# A nanobody against the Sigma 54 modulation/S30EA-like ribosomal protein of Umezawaea

Target sequence: MRHAGQNVIENVQVSLTSKVPGNARDYAVAKIAPLARYAPGSVDLAAVRLTTTAGRRARPLVVAHARLTVNGAGLNAEVTASTYTEAIDQLHDRMRDLLLKSHD

Starting nanobody, numbered sequentially along the chain: EVQLVESGGGLVQAGGSLRLSCAASGSISNVDALGWYRQAPGKQRVVVASILSGDIPLYSNSVKGRFTISRDNAKNTVYLQMNSLKPEDTAVYYCWLITRSRGFYWGQGTQVTVSS

All structures and binding outcomes described here are computed, not measured.

## L58Y

With L58Y, the modelled complex seems far more loosely bound. In the starting design, L58 of the binder's CDR2 lies against target Q6, V8, P34 and R37, between a loop and a helix. The tyrosine variant cannot be placed reliably on the target, perhaps because the ring is too large for this space. The starting sequence remains the working design.

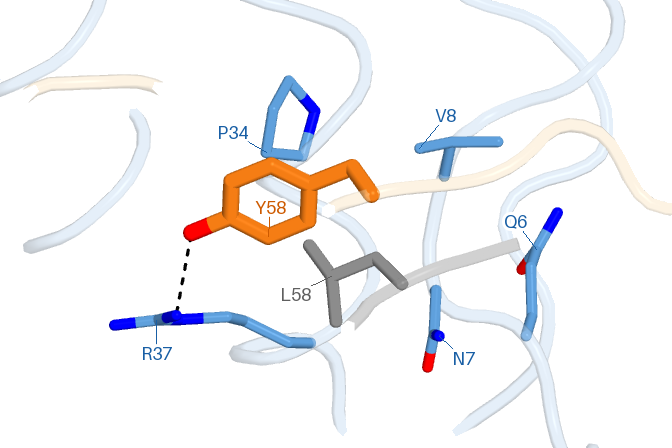
L58Y beside target Q6, V8, P34 and R37, with the old side chain in gray, the new one in orange and target residues in blue. The close-ups each come from a single predicted structure, whose polar contacts are dashed; the discussion ignores those that don't recur across predictions.

## Y59S

Next to the working design, the Y59S variant is predicted to bind the target better. Y59, in CDR2, touches target A4 and forms backbone-to-backbone hydrogen bonds with Q6 and V8. Serine keeps only the bond to V8, and binder K64 loses its hydrogen bond to the backbone of target G5. Backbone pairing needs no aromatic ring, but these losses do not explain the gain. Y59S is carried forward.

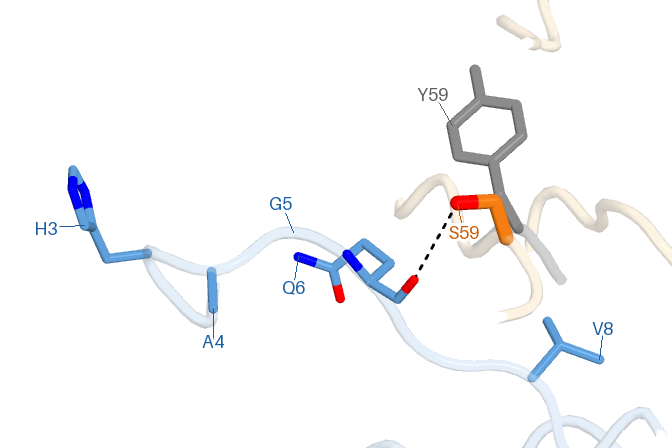
Y59S with target A4, G5, Q6 and V8.

## I98L

Here I98L sharply lowers predicted binding. I98, in CDR3, rests against Y27 and K31 on one face of a target helix, whereas the leucine variant has no dependable binding mode. Since the two residues match in size and are both hydrophobic, the position of the branch probably matters. I98 stays.

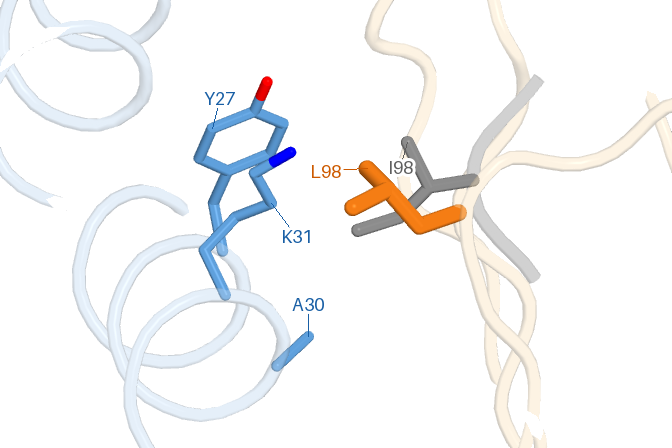
I98L with target Y27, A30 and K31.

## S50D

Incorporating S50D is expected to reduce affinity greatly. S50, in CDR2, only grazes target P34, and with aspartate the arrangement of the complex becomes uncertain. A carboxylate near a nonpolar proline may have to shed water without gaining a partner. Serine is retained.

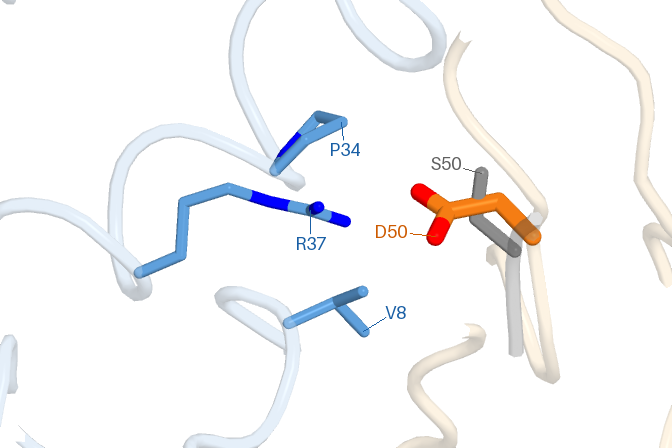
S50D with target V8, P34 and R37.

## L58H

The bottom line on L58H is much poorer predicted binding. Leucine's contacts with target Q6, V8, P34 and R37 give way to a complex too uncertain to interpret. Histidine is smaller than tyrosine but also flat and partly polar, which suggests that this site prefers an aliphatic side chain. The mutation is dropped.

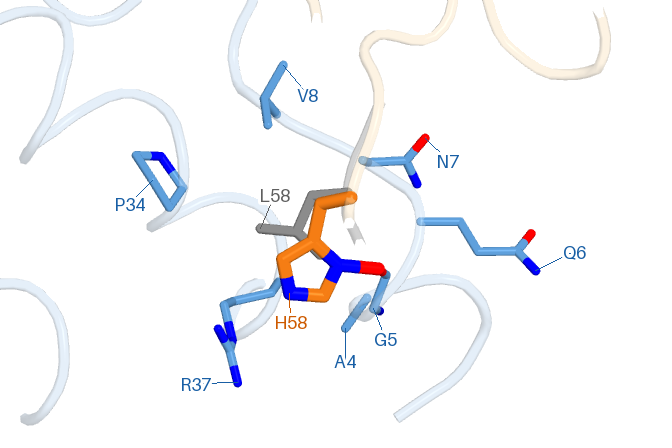
L58H with target Q6, V8, P34 and R37.

## D32Y

With D32Y, the computed complex seems much more loosely bound. D32, in CDR1, forms a salt bridge with target K31. Tyrosine removes the negative charge and adds bulk, and either change could be why the variant finds no well-defined position on the target. The working design keeps D32.

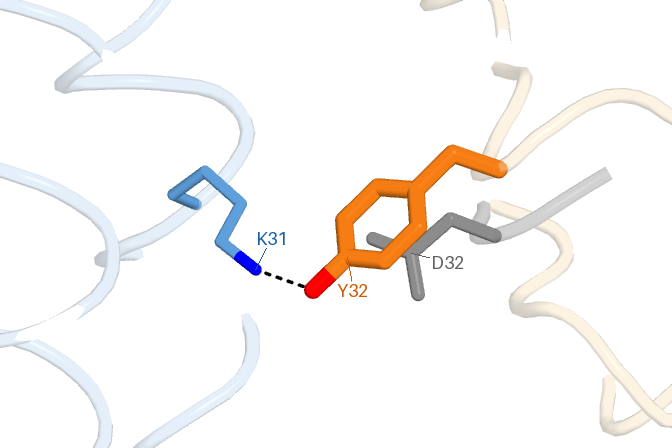
D32Y with target K31.

## L52E

Compared with the working design, the L52E variant is predicted to bind about equally well. L52, in CDR2, leans on target P34 and R37. Glutamate still meets P34 and forms a salt bridge with R37. The new ion pair may only repay the cost of desolvating its charges and giving up hydrophobic contact. L52E is not adopted.

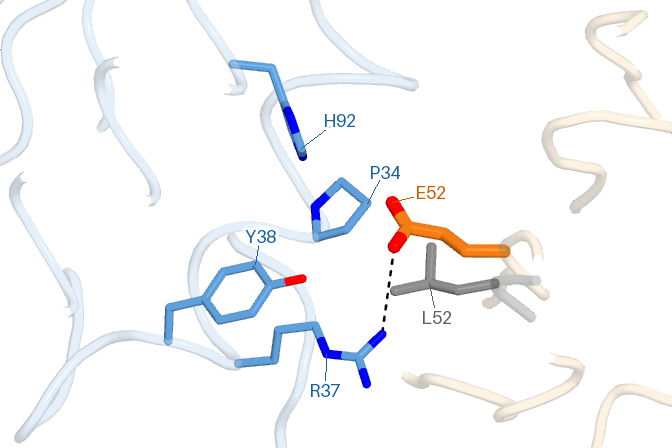
L52E with target P34, R37, Y38 and H92.

## P57I

Here P57I raises predicted binding. At this CDR2 position, proline and isoleucine alike merely brush target Q6. Elsewhere, binder V47 loses contact with target V8, and binder L52 with target R37, so the contacts do not account for the improvement. Removing proline's ring may let the backbone settle more comfortably. The working design now carries P57I/Y59S.

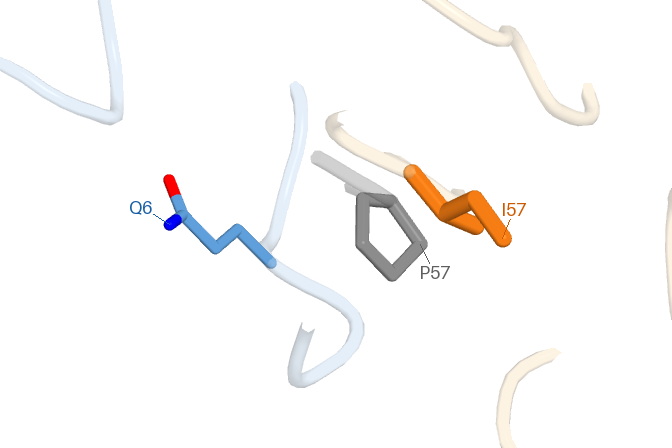
P57I with target Q6.

## I98N

Incorporating I98N is predicted to reduce affinity severely. Isoleucine offers a nonpolar surface to target Y27 and K31, while the asparagine variant yields no trustworthy complex. A short polar amide is a poor substitute beside an aromatic ring and the hydrocarbon stem of a lysine. Together with I98L, this suggests that both shape and hydrophobicity count, and I98 is kept.

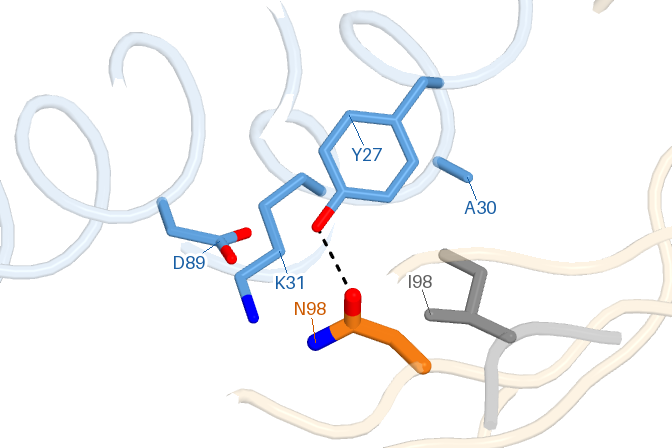
I98N with target Y27, A30, K31 and D89.

## I56Y

The verdict on I56Y is poorer predicted binding. I56, in CDR2, lies against target R37, and tyrosine does the same. Aromatic rings can pair favorably with arginine, yet no benefit appears here, and the unchanged contact leaves the decline unexplained. I56 remains.

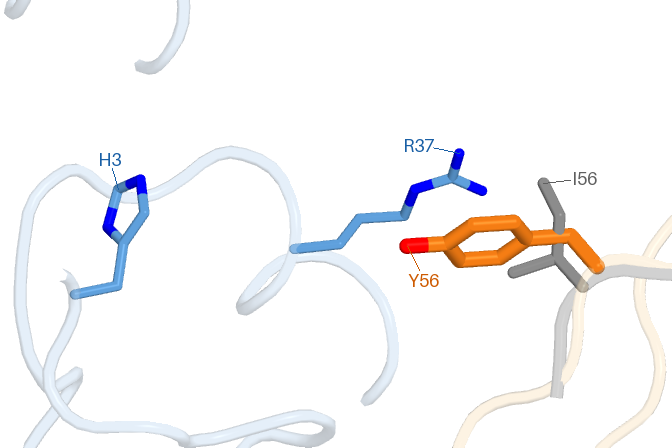
I56Y with target H3 and R37.

## F104Y

With F104Y, the modelled complex seems far less tightly bound. F104, in CDR3, sits against target D26 and Y27, but the variant's placement is unreliable. The only addition is a hydroxyl group, which may crowd the target or become buried without a hydrogen-bond partner. The mutation is set aside.

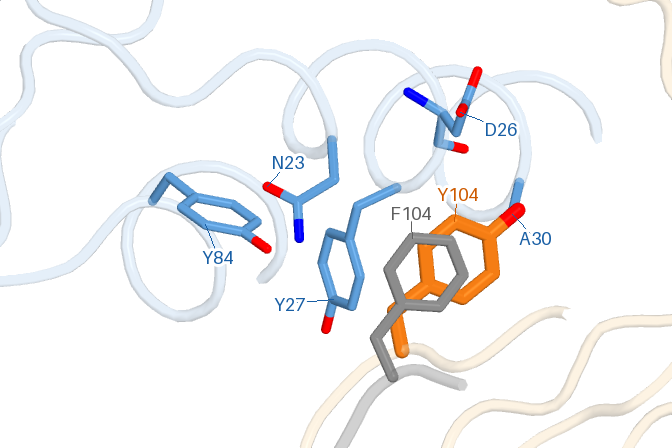
F104Y laid onto the earlier design's pose, with target N23, D26, Y27, A30 and Y84.

## R102W

Next to the working design, the R102W variant is expected to bind far worse. R102, in CDR3, reaches a second target helix, lying along T85, E86 and D89 and forming a salt bridge with D89. No convincing complex emerges with tryptophan. This acidic patch probably calls for a flexible, positively charged side chain, and an indole is rigid and neutral. R102 stays.

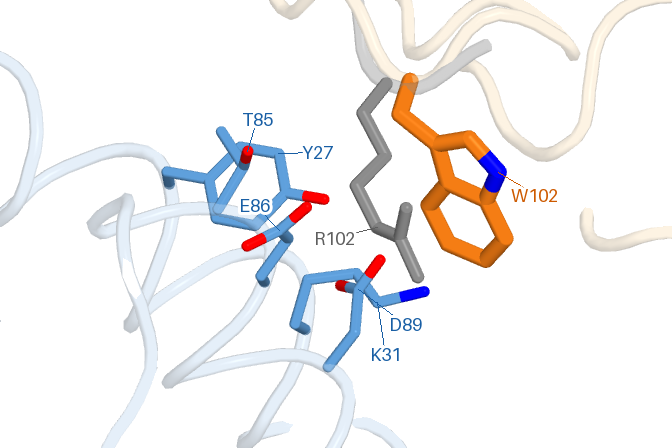
R102W laid onto the earlier design's pose, with target Y27, K31, T85, E86 and D89.

## L58N

Here L58N greatly lowers computed binding. In the working design, binder L58 nestles against target Q6, V8 and P34. Asparagine instead touches target N7 and hydrogen-bonds to R37, which apparently does not make up for the lost packing. As with tyrosine and histidine, the likely fault is the loss of a well-fitted aliphatic group. Leucine is retained.

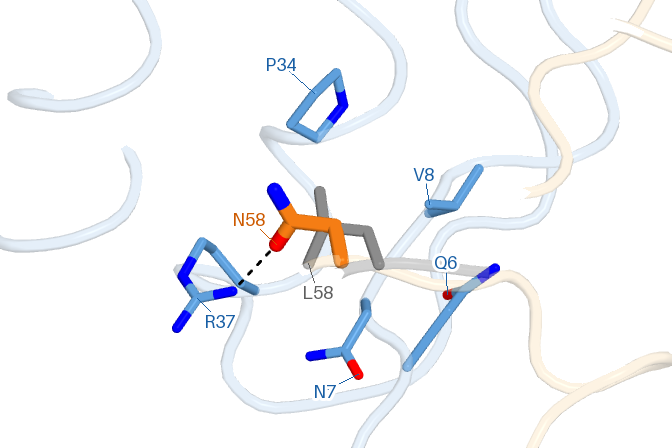
L58N with target Q6, N7, V8, P34 and R37.

## F104V

Incorporating F104V is expected to cut affinity steeply, and the variant has no clear binding mode. Valine is hydrophobic but probably too short to cover target D26 and Y27 as the phenyl ring does. Taken with F104Y, this points to a site that needs the ring's surface and tolerates no hydroxyl at its tip. F104 is kept.

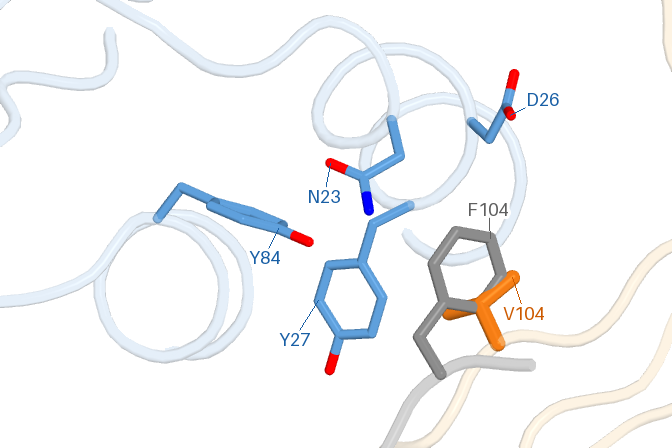
F104V with target N23, D26, Y27 and Y84.

## I57R

The upshot of I57R is that predicted binding is essentially unaffected. Arginine, like isoleucine, hardly reaches target Q6. Binder S62 gains a hydrogen bond to target E10, without evident benefit. That such different side chains fare alike fits the idea that the earlier gain comes from removing proline. The working design keeps I57.

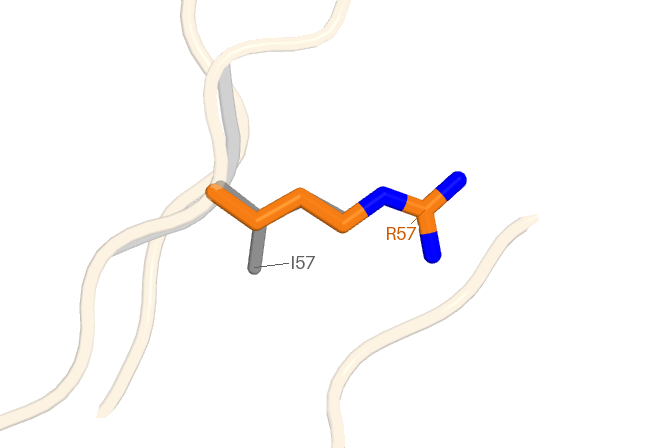
I57R, with no target residue close enough to be drawn.

## A33S

With A33S in the binder, the modelled complex seems more tightly bound. Neither alanine nor serine at this CDR1 position makes lasting contact with the target. Elsewhere, binder K64 regains its hydrogen bond to the backbone of target G5. The effect is presumably indirect, perhaps through the conformation of CDR1, though the contacts establish no mechanism. The working design becomes A33S/P57I/Y59S.

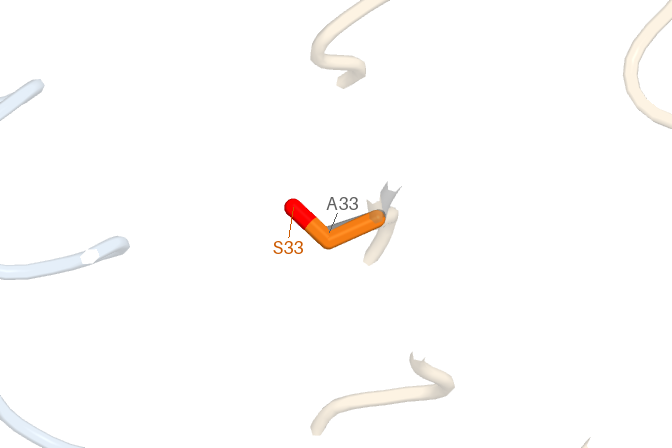
Binder mutation A33S, with no target residue near enough to be drawn.

## L52F

Against the working design, the L52F variant is predicted to bind worse. Both side chains touch target P34, but the binder's framework loses several contacts: Y37 with target V29, S60 with target E10, and the backbone hydrogen bond from S62 to E10. The broad ring may nudge the nanobody out of place in a way that the slimmer glutamate does not. L52 remains.

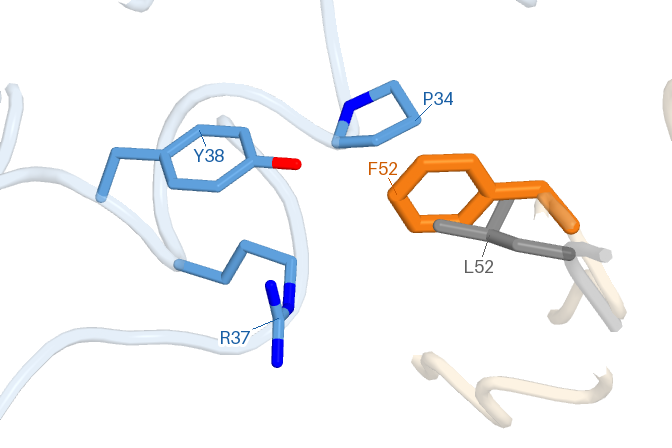
L52F with target P34, R37 and Y38.

## D32Y on the A33S/P57I/Y59S background

Here D32Y again lowers predicted binding sharply. This time tyrosine lies against target K31 and hydrogen-bonds to it, replacing aspartate's salt bridge, while binder R102 loses contact with target T85 and E86. A neutral hydrogen bond seems unable to replace the charge pair, and the added bulk may disturb CDR3. D32 is retained.

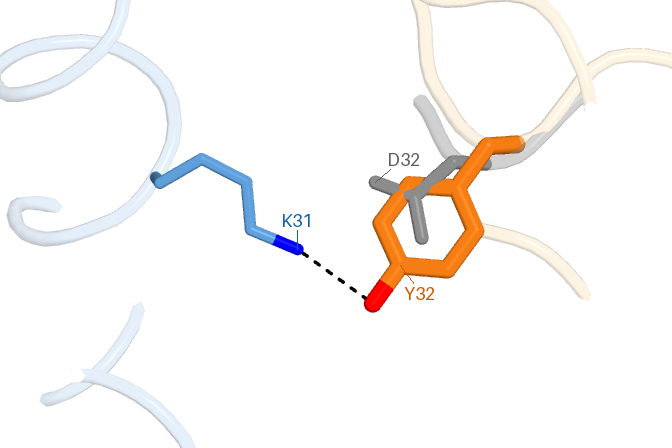
D32Y with target K31.

## The final design: A33S/P57I/Y59S

The best design overall carries A33S/P57I/Y59S. It is predicted to bind far better than the starting nanobody, and its interface is modelled with confidence.

Final sequence: EVQLVESGGGLVQAGGSLRLSCAASGSISNVDSLGWYRQAPGKQRVVVASILSGDIILSSNSVKGRFTISRDNAKNTVYLQMNSLKPEDTAVYYCWLITRSRGFYWGQGTQVTVSS

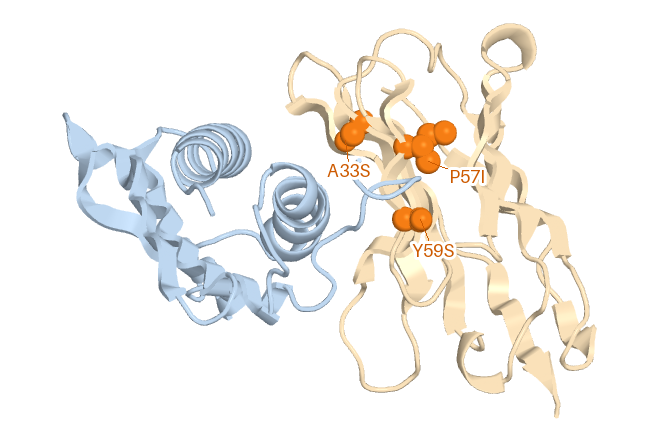
The whole final complex, with the target in pale blue, the binder in pale orange and the side chains that differ from the start as orange spheres.

## What this target wants from a binder

The predictions favor closely fitted hydrophobic side chains along the target helix spanning N23 to R37. On the binder, these are leucine at 58, isoleucine at 98 and phenylalanine at 104, where every replacement tried is very costly. Complementary charges accompany them, with binder D32 facing target K31 and binder R102 facing target D89. Binder Y37, R45, V47, W96 and W106 also line the helix, although no mutation tests their importance.

The target loop from G5 to E10 is held largely by hydrogen bonds from binder S59, N61, S62 and K64, many involving backbone atoms. The predicted gains come from side chains that make little direct contact: serine at binder positions 33 and 59, and isoleucine in place of proline at 57, where arginine serves about as well.

The models disfavor aromatic rings at binder positions 32, 52, 56, 58 and 102, aspartate at 50, and even changes as conservative as I98L and F104Y. New polar bonds to target R37 bring no predicted gain from either 52 or 58. The favored course is to preserve the hydrophobic contacts and charge pairs and to vary the positions beside them.